The binder covered an exposed aromatic face of the bacterial cold shock protein CspA, where phenylalanines and a histidine lie across the β-strands, bordered by several lysines and an aspartate. The binder was an antibody Fv, numbered here sequentially along each chain. All structures and rankings came from computation, so they describe predicted binding and nothing was measured.

Target: METGTVKFFNAQKGFGFITPDAGGKDLFVHISQVRGGAPLQDNQRVQYQSQQGKKGPEAANVSPV

Starting design: VH: QVQLQESGPGLVKPSQTLSLTCSFSGFSLTDDDASVGWIRQPSGKGLEWLAHISSEDEKYYNPSLKSRLTISKDTSKNQVSLKITSVTAADTAVYFCARGDDYTNTFASWGQGTLVTVSS VL: DIQMTQSTSSLSASVGDRVTITCRASQSVIAILNWYQQKPGKAVKLLIYWTDNLESGVPSRFSGSGSGTDYTLTISSLQQEDFATYFCQQGLSEPLTFGQGTKLEIK

Modelled complex:
Amino acid sequence: METGTVKFFNAQKGFGFITPDAGGKDLFVHISQVRGGAPLQDNQRVQYQSQQGKKGPEAANVSPV
Amino acid sequence: QVQLQESGPGLVKPSQTLSLTCSFSGFSLTDDDASVGWIRQPSGKGLEWLAHISSEDEKYYNPSLKSRLTISKDTSKNQVSLKITSVTAADTAVYFCARGDDYTNTFASWGQGTLVTVSS
Amino acid sequence: DIQMTQSTSSLSASVGDRVTITCRASQSVIAILNWYQQKPGKAVKLLIYWTDNLESGVPSRFSGSGSGTDYTLTISSLQQEDFATYFCQQGLSEPLTFGQGTKLEIK
Repeated sequence: METGTVKFFNAQKGFGFITPDAGGKDLFVHISQVRGGAPLQDNQRVQYQSQQGKKGPEAANVSPV
Repeated sequence: QVQLQESGPGLVKPSQTLSLTCSFSGFSLTDDDASVGWIRQPSGKGLEWLAHISSEDEKYYNPSLKSRLTISKDTSKNQVSLKITSVTAADTAVYFCARGDDYTNTFASWGQGTLVTVSS
Repeated sequence: DIQMTQSTSSLSASVGDRVTITCRASQSVIAILNWYQQKPGKAVKLLIYWTDNLESGVPSRFSGSGSGTDYTLTISSLQQEDFATYFCQQGLSEPLTFGQGTKLEIK
């Protein structure tokens, strides 16, 4: 499991971006990948698995740390 | 593999309704992250977003034209249509349709564009 | 509404030059900033999405950077096929808006 910080999350559209602690490009996150189904908050600390999505790098299995 | 093609009347008289159709392949508007948008460009000018429609039939319009615009889709035909009522010479432009995404509005694939001239 | 400004409307350069095109938003677009290339009579081409992600099939000499309100597109070594007009676009909120474009011409 990797760790990072939520850069922003749009609760109405159900998506956001995560900045990895390890560096590299920000990761797209859809609310369907958030455990518990609740919107993330800006600057929230999270753990996740990185993966390649249809449009680019994304985060899966996202949960608070 | 994604392709989009615009079709339109070429010439429209002032005060008439401009009707445009975007026919596309390589994706479907039943995909949970797809959208189709319309962008226009008057000769020698920049790009102006007009409208887009999501796979969930959510419709978004440029407020500067909103009362004149109607966007719709026919998912069985892979088509999206745009109507612009009460056209003037200011509506003369090349009209593009493009595939976007519902979240970041990134238009990854564009048609070649179709010129519409509004003239008496 | 978020206004996108490309302060340079036309830029002259030679093959091999490093070129930087700038784009400023009237308020933060939170890195949801895309770059497009347009050549006359051709479909518009996505180059860079989400500030710095290179679209598939785009040469690596293209790169993007920026944050908040200030964004740049860089071509590290200009090629003859790169003479075109370049637009930035914010995807954060409707109305979606483009910069007015920067035309890159042969010196």

In the starting model, heavy Y103 and T104 and light I30, I32 and W50 covered the target's phenylalanines. Around them, light Y49, D52 and E94 made polar contacts with the target's loops. Below, residues without a heavy or light label belong to the target.

## Trial 1: light 31 and 94

Light A31Q + light E94D ranked worse than the start. Light A31 in CDR-L1 had only grazed K7, while light E94 in CDR-L3 had formed a salt bridge with K13. The variant could not be placed reliably on the target, and this trial alone could not separate the substitutions.

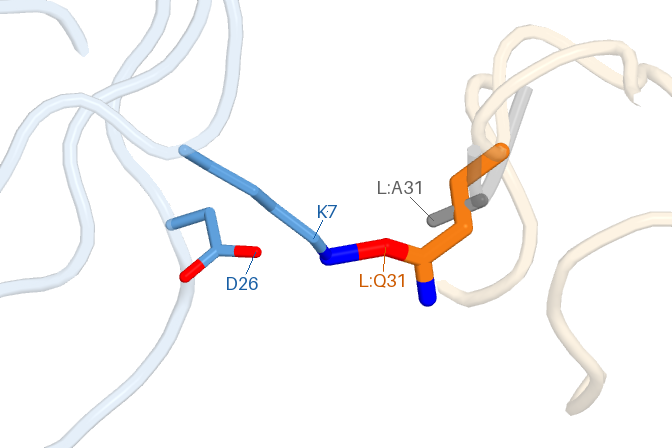
Light A31Q near target K7 and D26, with the old side chain gray, the new one orange and target residues blue. These views use one predicted model apiece and draw its polar contacts as dashes; only those that persist from model to model count as bonds in the text.

## Trial 2: heavy 103

Heavy Y103R was predicted to be harmful. This CDR-H3 tyrosine had rested against F15, F28 and H30 and hydrogen-bonded to H30. No dependable pose emerged with arginine, but trading a ring for a flexible cation plausibly suited an aromatic patch edged with lysines poorly.

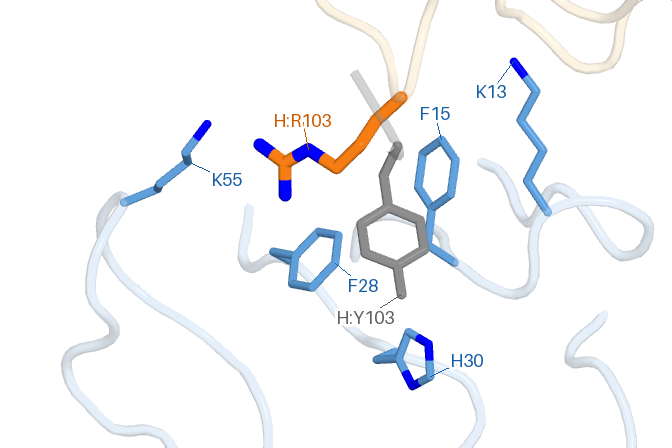
Heavy Y103R with target F15, F28, H30 and K55.

## Trial 3: light 94

On its own, light E94D ranked worse. Aspartate keeps the charge but is one methylene shorter, so it may have struggled to reach K13, although the pose was too uncertain to tell. This substitution could therefore have accounted for the first trial's result.

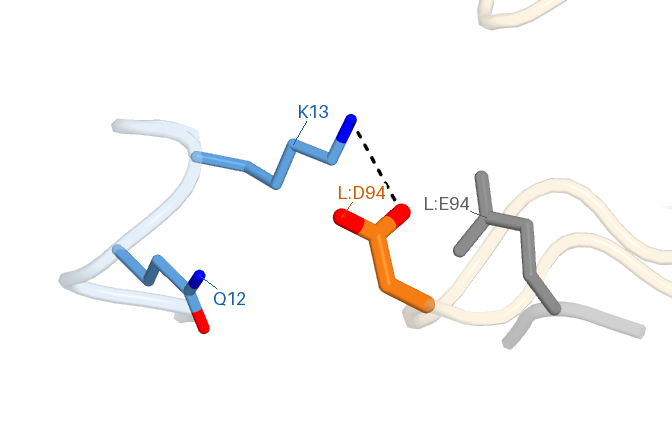
Light E94D beside target Q12 and K13.

## Trial 4: light 49

Light Y49N was expected to hurt. Although a framework residue, the tyrosine had lain against K55 and hydrogen-bonded to its backbone. The variant's placement was unresolved, but the smaller asparagine probably could not supply the same reach and packing surface.

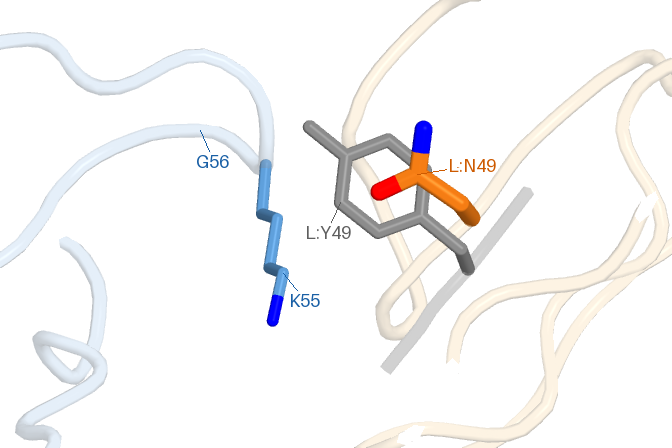
Light Y49N beside target K55 and G56.

## Trial 5: heavy 33 and 103

Heavy D33K + heavy Y103I ranked far worse. Heavy D33 in CDR-H1 had been at the edge of contact with K54, so lysine may have introduced repulsion. Isoleucine, meanwhile, removed the ring and hydroxyl that had engaged F15, F28 and H30. There was no trustworthy pose, and either substitution could have dominated.

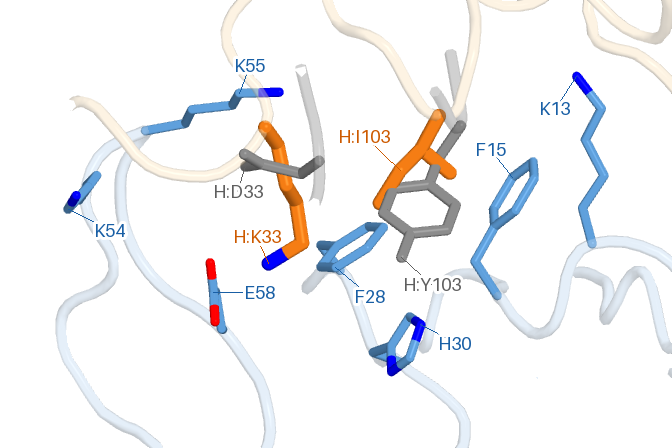
Heavy D33K + heavy Y103I with target F15, F28, H30 and K54.

## Trial 6: light 31

Light A31I ranked far better and became the running best. Where alanine had scarcely reached K7, isoleucine packed against K7, F17 and D26, and neighboring light I30 also gained contact with K7. The larger hydrophobic side chain apparently filled unused space between the phenylalanine ring and the aliphatic parts of the charged residues. Subsequent variants carried it.

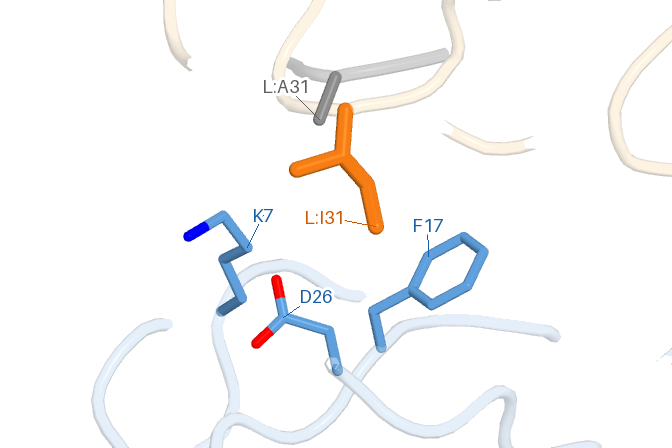
Light A31I among target K7, F17 and D26.

## Trial 7: heavy 103

Heavy Y103A ranked worse than the new running best. In that design the tyrosine touched K55 as well as F15, F28 and H30. Alanine still met both phenylalanines but lost H30 and K55, suggesting that touching the rings alone was insufficient here.

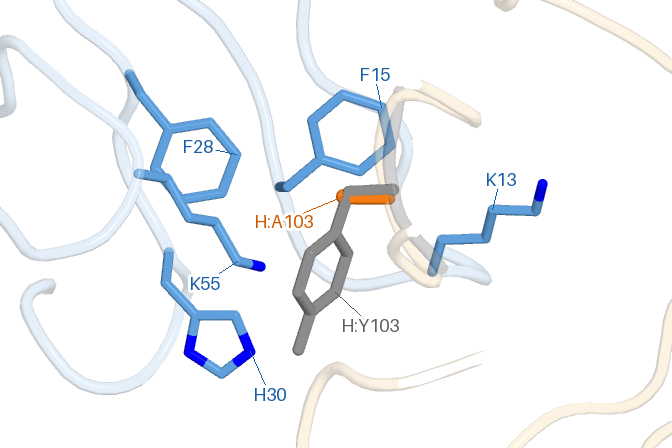
Heavy Y103A with target F15, F28, H30 and K55.

## Trial 8: light 30 and 31

Light I30S + light I31M was predicted to be very harmful. Serine gave up packing on K7 and F8 for a glancing contact with F8, while methionine lost F17 and D26 and only brushed K7 and F8. The binder shifted, breaking the hydrogen bond from heavy Y103 to H30 and separating light I32 from F17 and light Y49 from G56. A new salt bridge between light D52 and K7 evidently did not compensate. Neither substitution could be blamed individually.

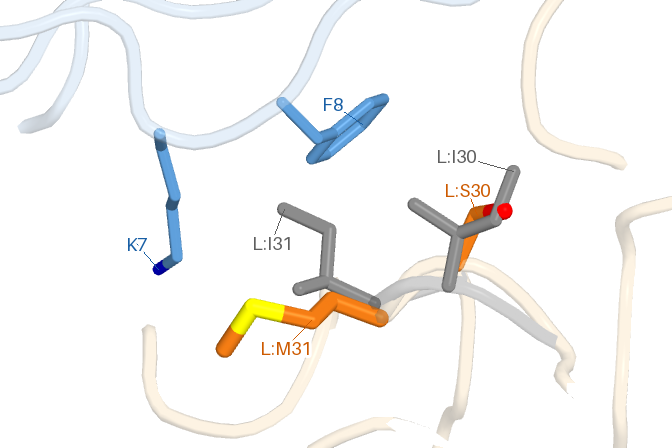
Light I30S + light I31M near target K7 and F8, with the old binder laid onto the new pose.

## Trial 9: heavy 31 and light 32

Heavy D31T + light I32L left the ranking about the same and was not kept. Heavy 31 in CDR-H1 made no consistent target contact with either side chain. At light 32 in CDR-L1, leucine preserved the packing on F15 and F17, while heavy T104 picked up F28.

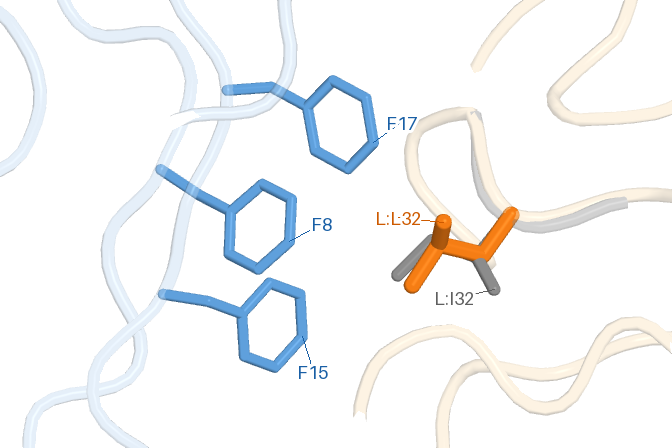
Light I32L with target F8, F15 and F17.

## Trial 10: light 32

Alone, light I32L was predicted to be harmless, and the running best stayed unchanged. Leucine again covered F15 and F17, and heavy T104 again gained F28 without evident benefit. The position seemed to accept either branching pattern in a hydrophobic side chain of this size.

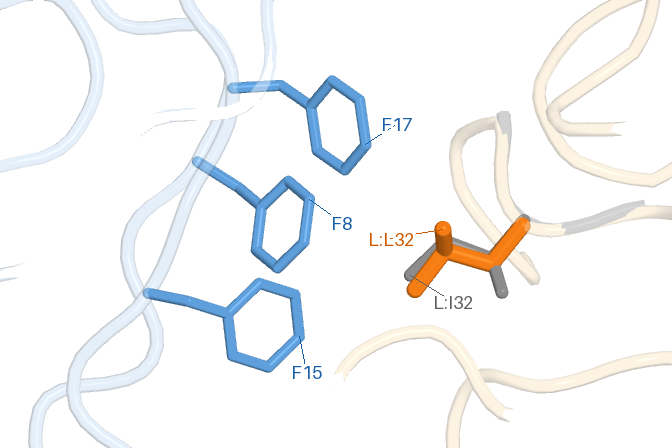
Light I32L beside target F8, F15 and F17.

## Trial 11: light 50 and 94

Light W50V + light E94A ranked far worse. The CDR-L2 tryptophan had spanned F17, F28, K55, G56 and P57, whereas valine reached only F17. Light I31 also lost F17 and D26, light I30 lost K7, and light D52 ended up near the like-charged D26.

Alanine at light 94 made no lasting contact, though the glutamate had only skimmed K13 in the running best. Losing the broad indole looked like the larger structural change, but its effect was not isolated.

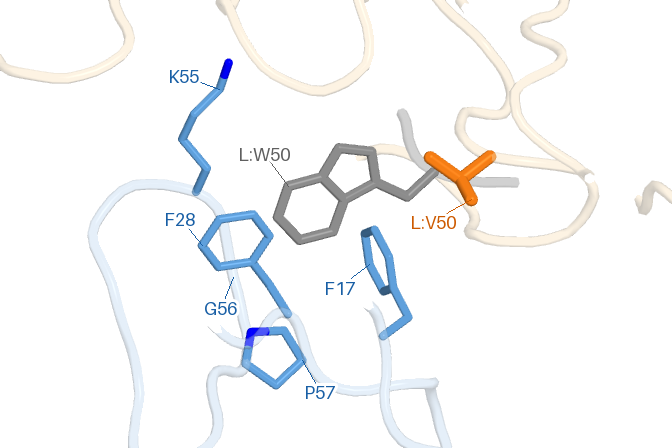
Light W50V with target F17, F28, K55, G56 and P57.

## Trial 12: light 30

With light I30V, the ranking was essentially unchanged. Valine is one carbon smaller but still β-branched and hydrophobic, and it maintained the packing against K7 and F8. The running best retained isoleucine.

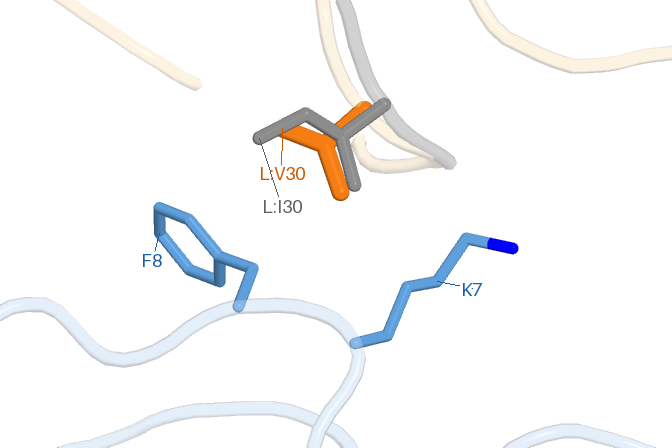
Light I30V beside target K7 and F8.

## Trial 13: heavy 101

Heavy D101N was expected to hurt. The CDR-H3 aspartate had made marginal contact with K55, and asparagine had no persistent partner. So small a contact change explained little, although removing a negative charge may have weakened longer-range attraction to the lysine.

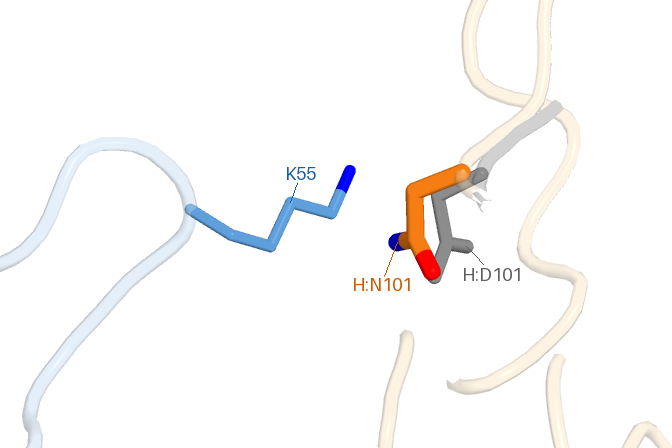
Heavy D101N near target K55.

## Trial 14: light 31 and 32

Light I31M + light I32V ranked far worse. Light I31 had fitted against K7, F17 and D26, and light I32 against F15 and F17, but the variant yielded no reliable pose. Both variants containing light M31 fared badly, hinting that flexible methionine replaced isoleucine poorly, though each carried a second substitution.

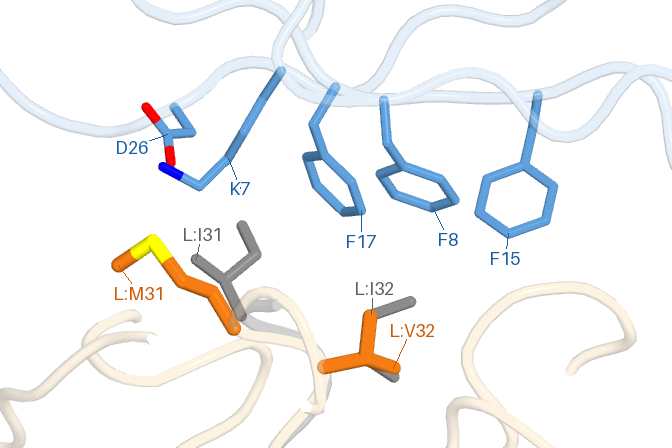
Light I31M + light I32V, laid onto the earlier design's pose, with target K7, F8, F15, F17 and D26.

## Trial 15: heavy 103

Heavy Y103D was predicted to be harmless and was not carried forward. Aspartate lost H30 but kept contact with F15, F28 and K55, and both it and heavy D102 formed salt bridges to K55. Charge pairing probably offset the loss of the tyrosine, an option unavailable to alanine, isoleucine or arginine.

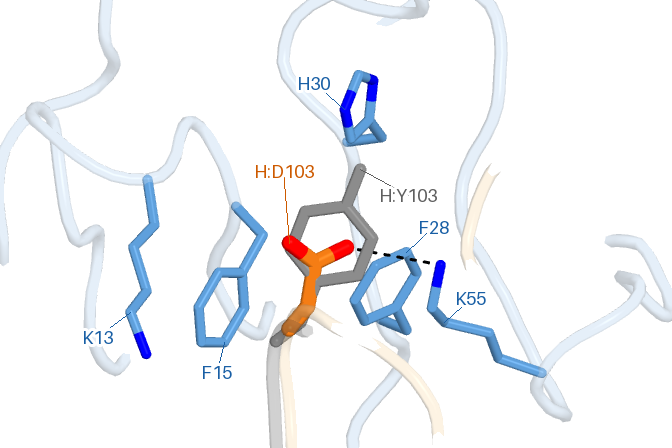
Heavy Y103D with target F15, F28, H30 and K55.

## Trial 16: heavy 103 and light 54

Heavy Y103N + light L54F ranked worse. Asparagine kept F15 and F28, lost H30, and hydrogen-bonded to K55 and the backbone of K13. Light 54 in CDR-L2 hardly reached K25 before or after. Neutral hydrogen bonds may have compensated less well than aspartate's salt bridge, but a cost from light L54F could not be excluded.

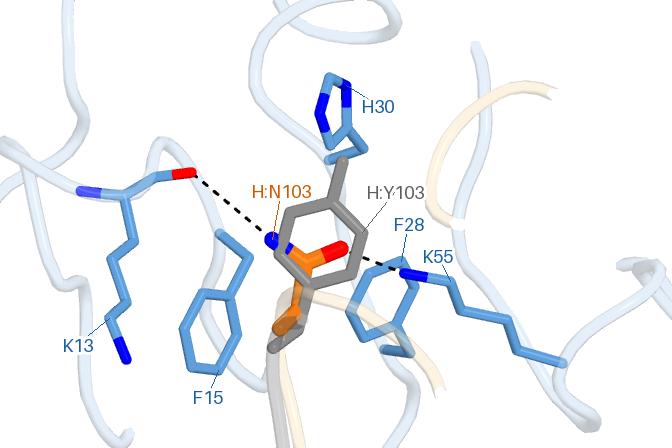
Heavy Y103N with target K13, F15, F28, H30 and K55.

## Trial 17: heavy 102 and 106

Heavy D102R + heavy T106E was expected to help and became the running best. Within CDR-H3, heavy 102 went from a faint contact with K13 to no stable contact, while heavy 106, previously unengaged, formed a salt bridge with K55. Heavy D101 also paired with K55, and heavy T104 gained F15, although light Y49 and W50 lost G56 and light N53 lost P57. The acids around K55 offered the likeliest explanation, but neither substitution was tested alone.

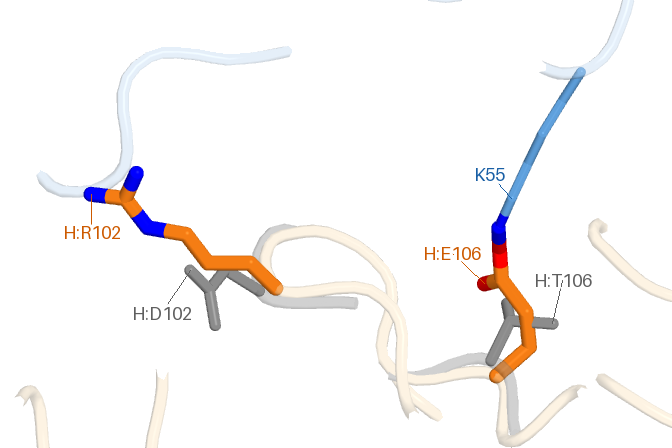
Heavy D102R + heavy T106E with target K55.

## The overall best

The best design carried light A31I + heavy D102R + heavy T106E. It ranked far better than the start, with a confidently predicted interface.

Final design: VH: QVQLQESGPGLVKPSQTLSLTCSFSGFSLTDDDASVGWIRQPSGKGLEWLAHISSEDEKYYNPSLKSRLTISKDTSKNQVSLKITSVTAADTAVYFCARGDRYTNEFASWGQGTLVTVSS VL: DIQMTQSTSSLSASVGDRVTITCRASQSVIIILNWYQQKPGKAVKLLIYWTDNLESGVPSRFSGSGSGTDYTLTISSLQQEDFATYFCQQGLSEPLTFGQGTKLEIK

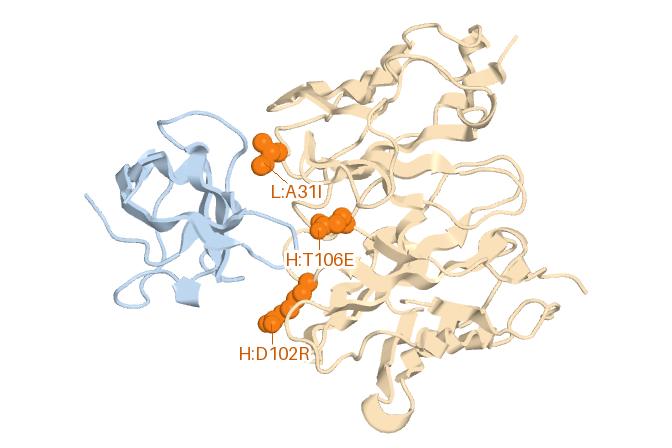
The final complex, with the target pale blue, the binder pale orange and side chains that differ from the start as orange spheres.

## What this target wanted

The predictions favored hydrophobic cover over the target's phenylalanines. The clearest case was isoleucine at light 31, fitted against K7, F17 and D26. Beside it, light 30 accepted isoleucine or valine, and light 32 isoleucine or leucine. The best models kept aromatic light Y49 and W50 against K55, with the tryptophan also spanning F17 and F28. Heavy 103 did best when it combined packing with a polar anchor, either tyrosine bonding to H30 or aspartate pairing with K55.

Around that core, the predictions favored acids facing the lysines: light E94 at K13 and heavy D101 at K55, joined in the final model by heavy E106 at K55 and heavy D32 and D33 at K54. They argued against shortening light E94, neutralizing heavy D101, shrinking light Y49, or placing alanine or arginine at heavy 103. Evidence from paired substitutions also cautioned against serine at light 30, methionine at light 31, valine at light 50 and lysine at heavy 33.